A protein surface that mixes charged side chains, nonpolar patches and loops poses a problem of compensation: a binder has to cover the nonpolar parts while replacing the hydrogen bonds to water that it takes from the polar ones. Here the surface belonged to a CENP-V/GFA domain-containing protein from leotiomyceta, and the binder was an antibody Fv. All structures and binding outcomes described here came from a predictive model, and none was measured.

Target sequence: MQVGGCSIESVTTTTGSCLCNACTYAYTGSPALKAICHCISCRKISGGSNTVNYAVPEGNFSVTGGSPKSFSKDHEYGMVLTVFFCPDCGSTLWKEATAEQLKGFKLVQAGTLTESEKLDDGVDAEFYTTTRVPWLVALSGVDKRAEF

Starting Fv: VH: QVQLQQSDAELVKPGASVKISCKASGYTSNNFFDHWAKQKPEQGLEWIGYINPKNGKAKYNEKFKGKATLTADKSSSTAYMQLNSLTSEDSAVYFCKRENTEHWGQGTTLTVSS VL: DIQMTQSPASLSVSVGETVTITCRASENTYGFLAWYQQKQGKSPQLLVYAANQLADGVPSRFSGSGSGTQYSLKINSLQSEDFGSYYCQHALSPPFTFGGGTRLEIK

A model of the two together, with the target as the first chain:
């Protein structure tokens, strides 16, 4: 029988990869923000209704394998969005944006996390809610913003 | 490095308008927004708004809607802020800042005096 | 709008002391927070972004911390060039409001 629990705080490492595993990344600690973005650019990036973004401080993030390729495009709301993806399989791994508020963050695409169950914890916020598809119900108990 | 040069200090009468300029030099990209802030003595800094120089679209702090109008000329890498219907409450130093730079413009002092 | 409450408003300290300046946000800003230094007669300069990331060229005696609604700037072993005014600014969503400022003076 274990005598008394001992809780040791540790820095966690989270890993992720593209579909073919050629490109991999890791980050330490927790994301500063977990957010769903409903903007039109995010629909095209995901090929779905939105993206799920984990804003990770750039100092905590590293590429651990492969050589992701990038593509930049003007965002419909006035920022430049750069996506980083696997050149072999096309999976988008993270994004960066020129908006001042996003300086210093990598917007990790949560669907590429190695431990898929990390998405079960939910998100903190929804952004660009004016373009949420009407058949998706707004999440209860999260921050909602029309723009970022 | 990008450097921001603002127009000279202005002394104007109440009710007038003024247009402050902010010219970027060095390597620069039209992909970064220009922000504007107001600083009155003893009252600190207030964010006025930003403008996207590529498409000319601006976002304003509600306090400054109707007071400030932001524009940009991408061919000259110059942003402008027009202040209308000036009162003594508009007397301040006004700064511009381009995103992803660590330096602000040097400031433009506006004095509104009757 | 998100209000930023900065304290103290002013502080008289000696070279070599350690100082902590705080900002409280009226809403969670999720670490989207910057700190600026402004020397008298000059424009502000970025010290910290993303709550805890030092801007290029900023000495390691400066550090930022905090999350949620509570943020701090710490200056270890003050140098004579560190006196001036300090401002926080949130960067979550417009308007990007500033704290009221902290004037750091030589005692």
């Amino acid at each position: 029988m274990q005598v008394g629990g001992c809780s040791i705080e540790s820095v966690t490492t989270t890993t992720g990869s593209c579909l073919c595993n050629a490109c991999t990344y890791a980050y330490t600690g927790s994301p500063a923000l977990k957010a769903i973005c409903h903007c039109i650019s995010c629909r095209k990036i995901s090929g779905g209704s939105n993206t799920v973004n984990y804003a990770v401080p750039e100092g905590n993030f590293s590429v651990t394998g492969g050589s992701p390729k990038s593509f930049s495009k003007d965002h419909e709301y006035g920022m430049v969005l750069t996506v980083f993806f696997c050149p072999d399989c096309g999976s988008t791994l993270w994004k960066e944006a020129t908006a001042e508020q996003l300086k210093g963050f990598k917007l990790v695409q949560a669907g590429t996390l190695t431990e898929s169950e990390k998405l079960d914890d939910g998100v903190d916020a929804e952004f660009y809610t004016t373009t949420r598809v009407p058949w998706l119900v707004a999440l209860s108990g999260v921050d909602k913003r029309a723009e970022f | 490095q990008v450097q921001l040069q603002q127009s000279d200090a202005e002394l104007v009468k109440p009710g007038a308008s003024v247009k402050i300029s902010c010219k970027a030099s060095g390597y620069t990209s039209n992909n970064f927004f220009d922000h504007w802030a107001k600083q009155k003595p003893e009252q600190g800094l207030e964010w006025i708004g930003y403008i996207n120089p590529k498409n000319g679209k601006a976002k304003y702090n509600e306090k400054f809607k109707g007071k400030a109008t932001l524009t940009a000329d991408k061919s000259s890498s110059t942003a402008y802020m027009q202040l209308n219907s000036l009162t003594s409450e508009d007397s301040a130093v006004y700064f511009c800042k381009r995103e992803n730079t660590e330096h602000w413009g040097q400031g433009t002092t506006l004095t509104v005096s009757s | 709008d998100i209000q930023m409450t900065q304290s103290p408003a002013s502080l008289s300290v000696s070279v070599g002391e350690t100082v902590t300046i705080t900002c409280r946000a009226s809403e969670n800003t999720y670490g989207f927070l910057a700190w600026y230094q402004q020397k008298q007669g000059k424009s502000p300069q970025l010290l910290v972004y993303a709550a805890n990331q030092l801007a290029d060229g900023v000495p390691s005696r400066f550090s930022g911390s905090g999350s949620g609604t509570q943020y701090s700037l710490k200056i270890n072993s003050l140098q004579s060039e560190d006196f001036g005014s300090y401002y926080c600014q949130h960067a979550l969503s417009p308007p990007f409001t500033f704290g009221g400022g902290t004037r750091l003076e030589i005692k």

Residues were numbered sequentially along each chain, without an antibody numbering scheme. Each candidate was built on, and compared with, the parent sequence, meaning the best design up to that point. The starting Fv had no reliably predicted position on the target, so its residues had no assignable contacts.

The first candidate carried light-chain p.Pro94Ala in CDR-L3. It was disfavored by the calculation. The Fv still had no defined placement, so contacts offered no explanation.

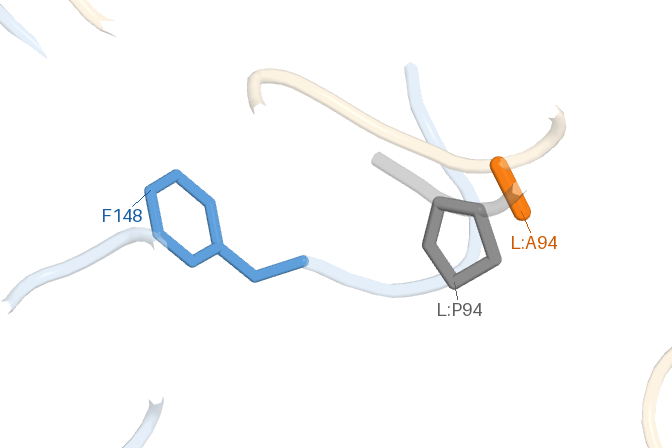
Light-chain p.Pro94Ala is shown with target Phe148, with the old side chain in gray, the new one in orange and target residues in blue. Here and below, any dashes link polar atoms that lie close in one sampled model; the description keeps to bonds found in a majority of the models.

Heavy-chain p.Asn100Ser shortened a polar CDR-H3 side chain with no known partner. The calculation disfavored it. The binding mode remained unresolved, and the asparagine was kept.

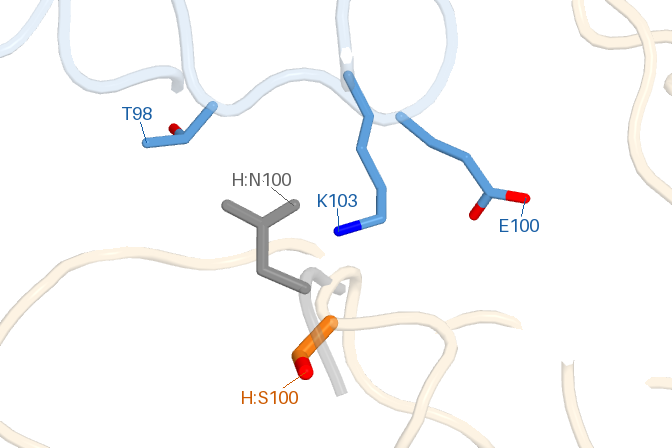
Heavy-chain p.Asn100Ser is shown with target Thr98, Glu100 and Lys103.

Another candidate combined heavy-chain p.Asn52Val in CDR-H2 with light-chain p.Phe32Val in CDR-L1. This pair was disfavored. No credible complex emerged, and the effects of the two valines could not be separated.

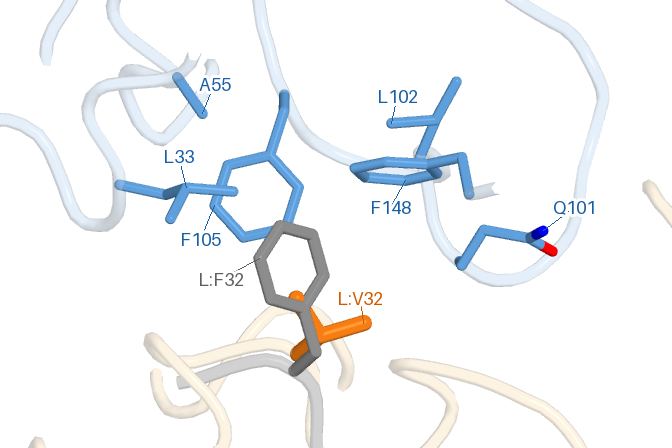
Light-chain p.Phe32Val is shown with target Leu33, Gln101, Phe105 and Phe148.

Light-chain p.Tyr30Lys in CDR-L1 was paired with light-chain p.Pro94Val, again at positions without assigned contacts. The calculation preferred the parent sequence. The placement stayed uncertain, and neither substitution could be singled out as the cause.

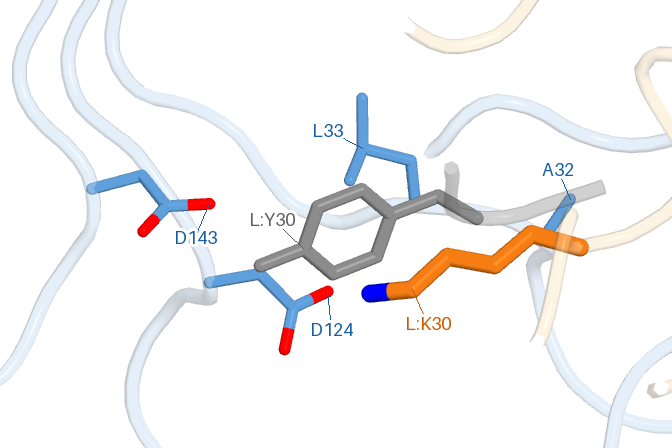
Light-chain p.Tyr30Lys is shown with target Ala32, Leu33, Asp124 and Asp143.

Light-chain p.Phe32Met exchanged a rigid ring for a flexible thioether chain. It was favored by the calculation and entered the parent sequence. The Fv now adopted a well-defined position, with Met32 lying against target Gln101 and Phe105. Methionine probably combined nonpolar reach with an ability to bend around these residues that phenylalanine lacked.

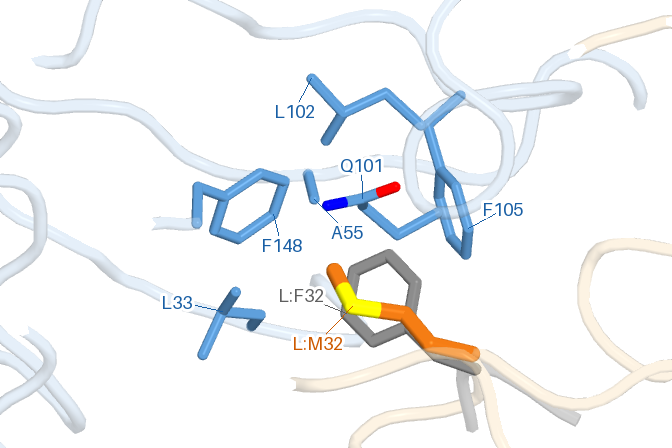
Light-chain p.Phe32Met is shown with target Leu33, Gln101, Phe105 and Phe148.

Light-chain p.Tyr49Ile altered a framework residue that rested on target Lys103 and Gly104. The calculation strongly disfavored it. The model could no longer place the Fv with confidence. A flat ring can cover a glycine backbone and the aliphatic stem of a lysine, which branched isoleucine presumably did poorly.

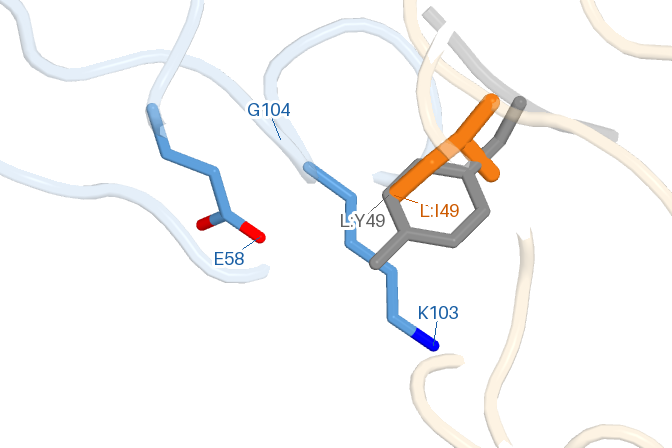
Light-chain p.Tyr49Ile is shown with target Glu58, Lys103 and Gly104.

Light-chain p.Met32Val replaced the side chain that touched target Gln101 and Phe105. This candidate was disfavored, and its binding mode became uncertain. Valine is nonpolar but short and branched, so it probably could not span the same distance. Hydrophobicity alone appeared insufficient here.

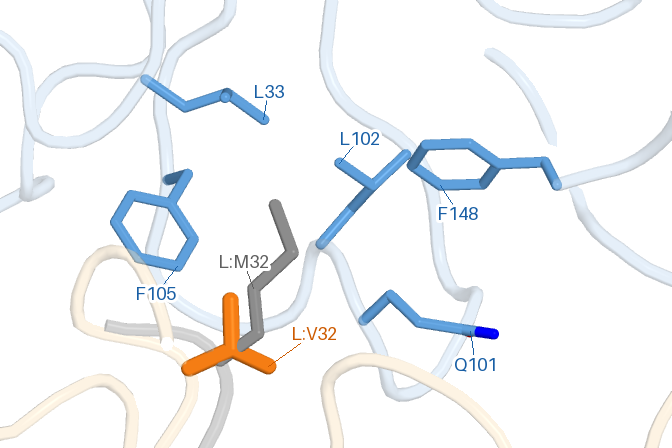
Light-chain p.Met32Val is shown with target Leu33, Gln101, Phe105 and Phe148.

Light-chain Tyr30 lay against target Leu33 and Asp124 and formed a hydrogen bond to Asp143. Its substitution, p.Tyr30Val, was disfavored by a wide margin. No dependable pose remained. Valine offered neither the broad ring nor the distal hydroxyl, and both plausibly mattered where a leucine adjoined carboxylates.

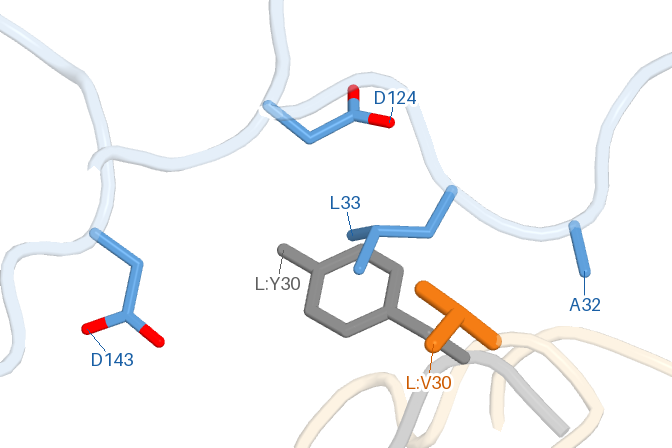
Light-chain p.Tyr30Val is shown with target Ala32, Leu33, Asp124 and Asp143.

With light-chain p.Tyr49Gln, a polar amide took the place of the ring over target Lys103 and Gly104. The calculation weighed heavily against it, and the defined placement disappeared. Since nonpolar isoleucine and polar glutamine fared alike, the requirement was likely the size and flat shape of tyrosine.

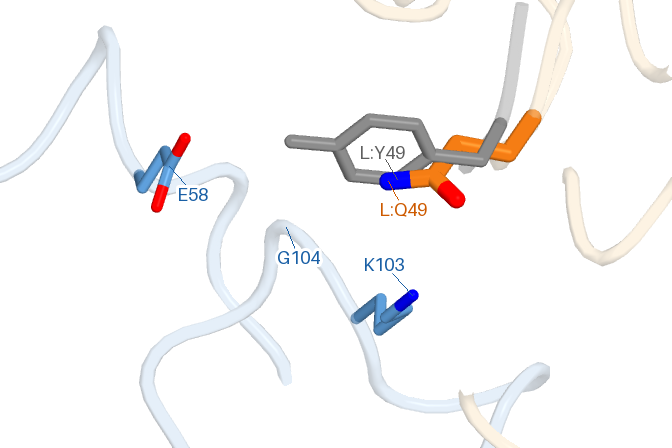
Light-chain p.Tyr49Gln is shown with target Glu58, Lys103 and Gly104.

Heavy-chain p.Phe33Lys changed a CDR-H1 residue that leaned on target Gly78. The calculation strongly favored this candidate, which became the parent sequence. Lys33 kept the Gly78 contact and added a hydrogen bond to the backbone of target Tyr77. Elsewhere, heavy-chain Asn100 gained contact with target Lys103, while light-chain Ala50 moved off target Gly104. Lysine probably suited this loop because its methylene groups preserved the packing while its amino group satisfied a backbone carbonyl, something phenylalanine could not do.

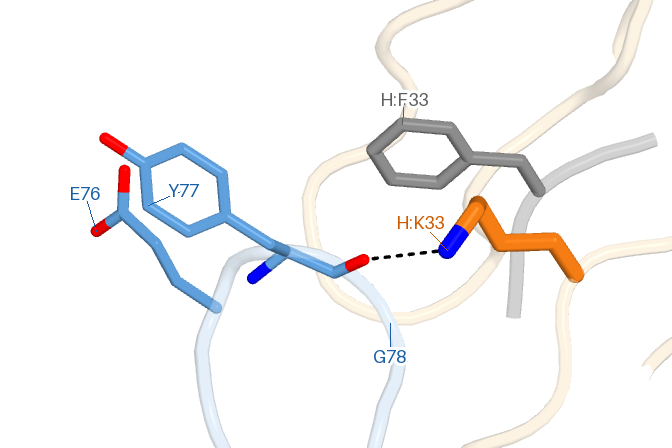
Heavy-chain p.Phe33Lys is shown with target Glu76, Tyr77 and Gly78.

Light-chain p.Tyr30Thr removed the residue that now touched target Leu33, Asp124 and Asp143 and still hydrogen-bonded to the last. It was sharply disfavored, leaving the Fv without a trustworthy placement. Threonine retained a hydroxyl, but likely held it too near the main chain to reach Asp143. Like valine, it had no ring to lay against Leu33.

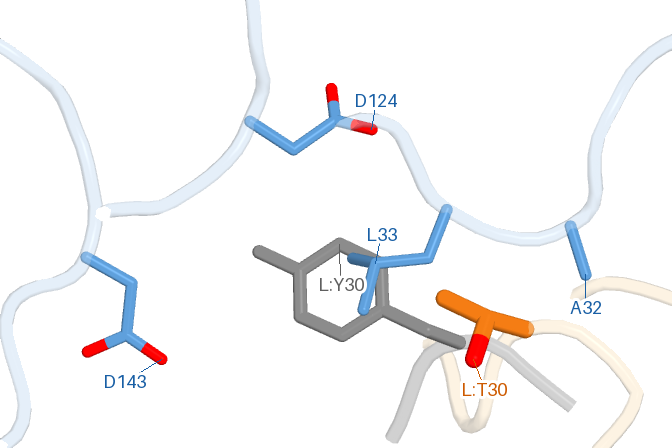
Light-chain p.Tyr30Thr is shown with target Ala32, Leu33, Asp124 and Asp143.

Heavy-chain p.Asn31Ser in CDR-H1 came together with light-chain p.Pro94Tyr. Asn31 had hydrogen-bonded to target Asp74, touched Asp74 and Val80, and shared a main-chain hydrogen bond with Met79; Pro94 had no consistent partner. The pair was favored by the calculation, and both were carried forward. Ser31 kept only the hydrogen bond to Asp74, and Tyr94 just grazed target Gln101. Light-chain Tyr49 gained contact with target Glu58, light-chain Gln53 bonded to the backbone of target Gly59, and light-chain Leu92 met target Arg145. Meanwhile, light-chain Ala91 lost contact with target Gln101, and light-chain Ser93 lost its hydrogen bond to Arg145. The benefit may have come from this resettling of the light chain, but it could not be credited to either substitution alone.

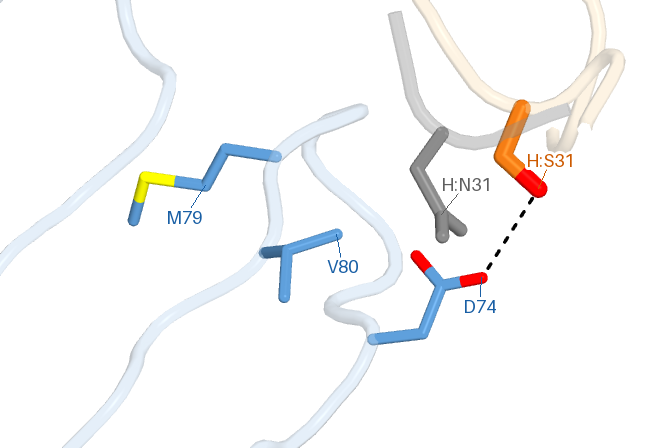
Heavy-chain p.Asn31Ser is shown with target Asp74, Met79 and Val80.

The next candidate joined heavy-chain p.Glu99Phe in CDR-H3 with light-chain p.Tyr30His. Glu99 had touched target Ala99 and Glu100 and hydrogen-bonded to the Glu100 backbone, despite their like charges. Tyr30 had contacted target Leu33 and Asp124 and bonded to Asp143. The calculation disfavored the combination. Phe99 lay against target Thr98, Ala99 and Glu100 without the hydrogen bond. His30 kept Leu33 and bonded to the backbone of target Ala32, but reached neither aspartate. Heavy-chain Asn100 also lost hydrogen bonds with target Ala99 and Glu100, and light-chain Glu27 lost its salt bridge to target Arg145. These polar losses probably outweighed any relief of charge repulsion, although the share of each substitution was unknown.

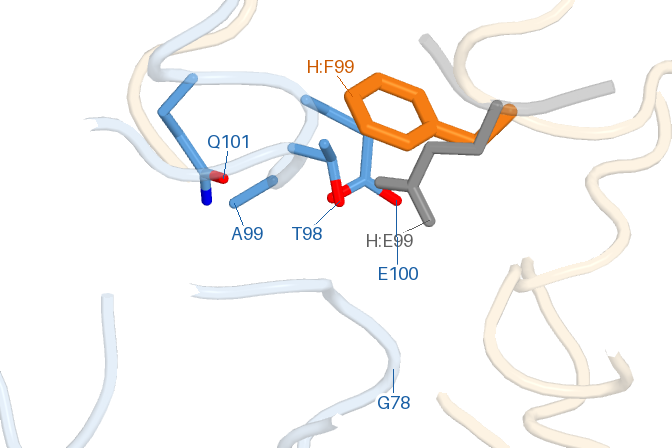
Heavy-chain p.Glu99Phe is shown with target Thr98, Ala99, Glu100 and Gln101.

Heavy-chain p.Phe32Gly deleted a CDR-H1 side chain that rested on target Thr98. The calculation was essentially indifferent, and the parent sequence was retained. Gly32 only brushed target Gly78. Light-chain Ser93 regained its hydrogen bond to target Arg145, while heavy-chain Asn100 lost its bond to the backbone of target Ala99. Either the ring contributed little or these shifts offset its removal.

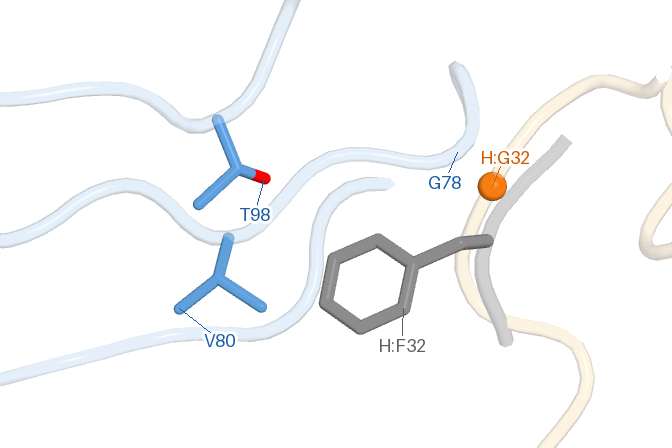
Heavy-chain p.Phe32Gly is shown with target Gly78, Val80 and Thr98.

Light-chain p.Asn52Ser shortened a CDR-L2 residue in marginal contact with target Pro57. This substitution was favored by the calculation and adopted. Ser52 made the same glancing contact, so the interface gave no evident reason for the gain.

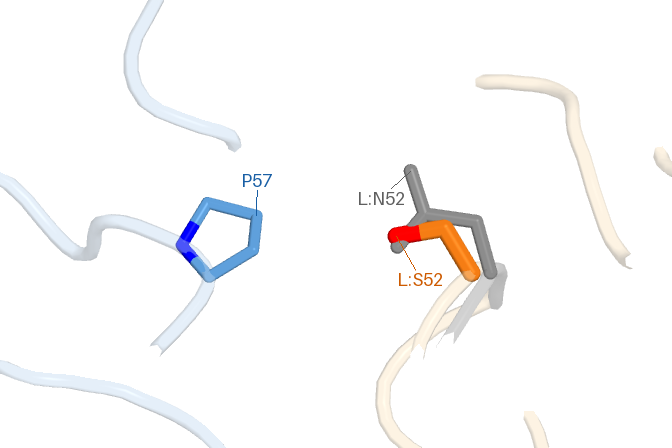
Light-chain p.Asn52Ser is shown with target Pro57.

That candidate was the best overall, with a confidently predicted interface, and the calculation favored it greatly over the starting Fv. It carried heavy-chain p.Asn31Ser and p.Phe33Lys, together with light-chain p.Phe32Met, p.Asn52Ser and p.Pro94Tyr.

Final Fv: VH: QVQLQQSDAELVKPGASVKISCKASGYTSNSFKDHWAKQKPEQGLEWIGYINPKNGKAKYNEKFKGKATLTADKSSSTAYMQLNSLTSEDSAVYFCKRENTEHWGQGTTLTVSS VL: DIQMTQSPASLSVSVGETVTITCRASENTYGMLAWYQQKQGKSPQLLVYAASQLADGVPSRFSGSGSGTQYSLKINSLQSEDFGSYYCQHALSYPFTFGGGTRLEIK

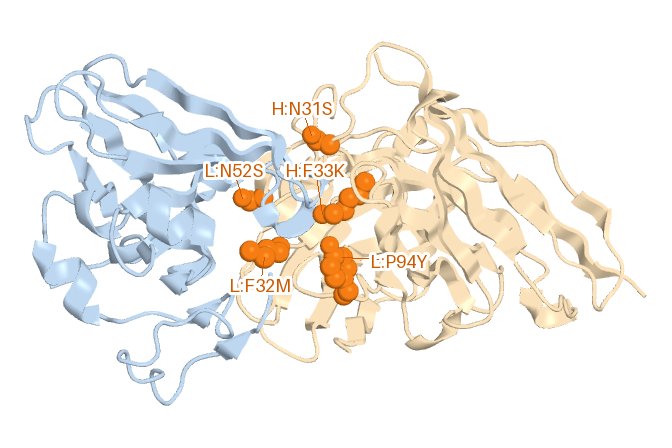
The final complex is shown with the target in pale blue, the Fv in pale orange and the side chains that differ from the start as orange spheres.

Taken together, the predictions favored a light chain that supplied well-fitted packing. Position 32 called for flexible, nonpolar methionine, which in the final model met target Gln101, Phe105 and Phe148. Position 30 called for tyrosine, with its ring on target Leu33 and its hydroxyl in reach of Asp143. Framework position 49 also called for tyrosine, which covered target Lys103 and Gly104 and ultimately hydrogen-bonded to Glu58.

From the heavy chain, the predictions favored polar groups directed at the target's loops. The clearest case was Lys33, which packed on target Gly78 and bonded to the Tyr77 backbone. With less direct support, Ser31 served target Asp74, while Glu99 and Asn100 engaged the main chain from target Thr98 to Glu100. Modelled salt bridges, never probed by direct substitution, linked heavy-chain Lys59 and Lys97 to target Glu147 and Glu100, respectively, and light-chain Glu27 to target Arg145.

The substitutions to avoid, by these predictions, were short branched residues at light-chain positions 30 and 32, loss of the ring at light-chain position 49 and, more tentatively, exchange of a backbone hydrogen bond for nonpolar bulk at heavy-chain position 99.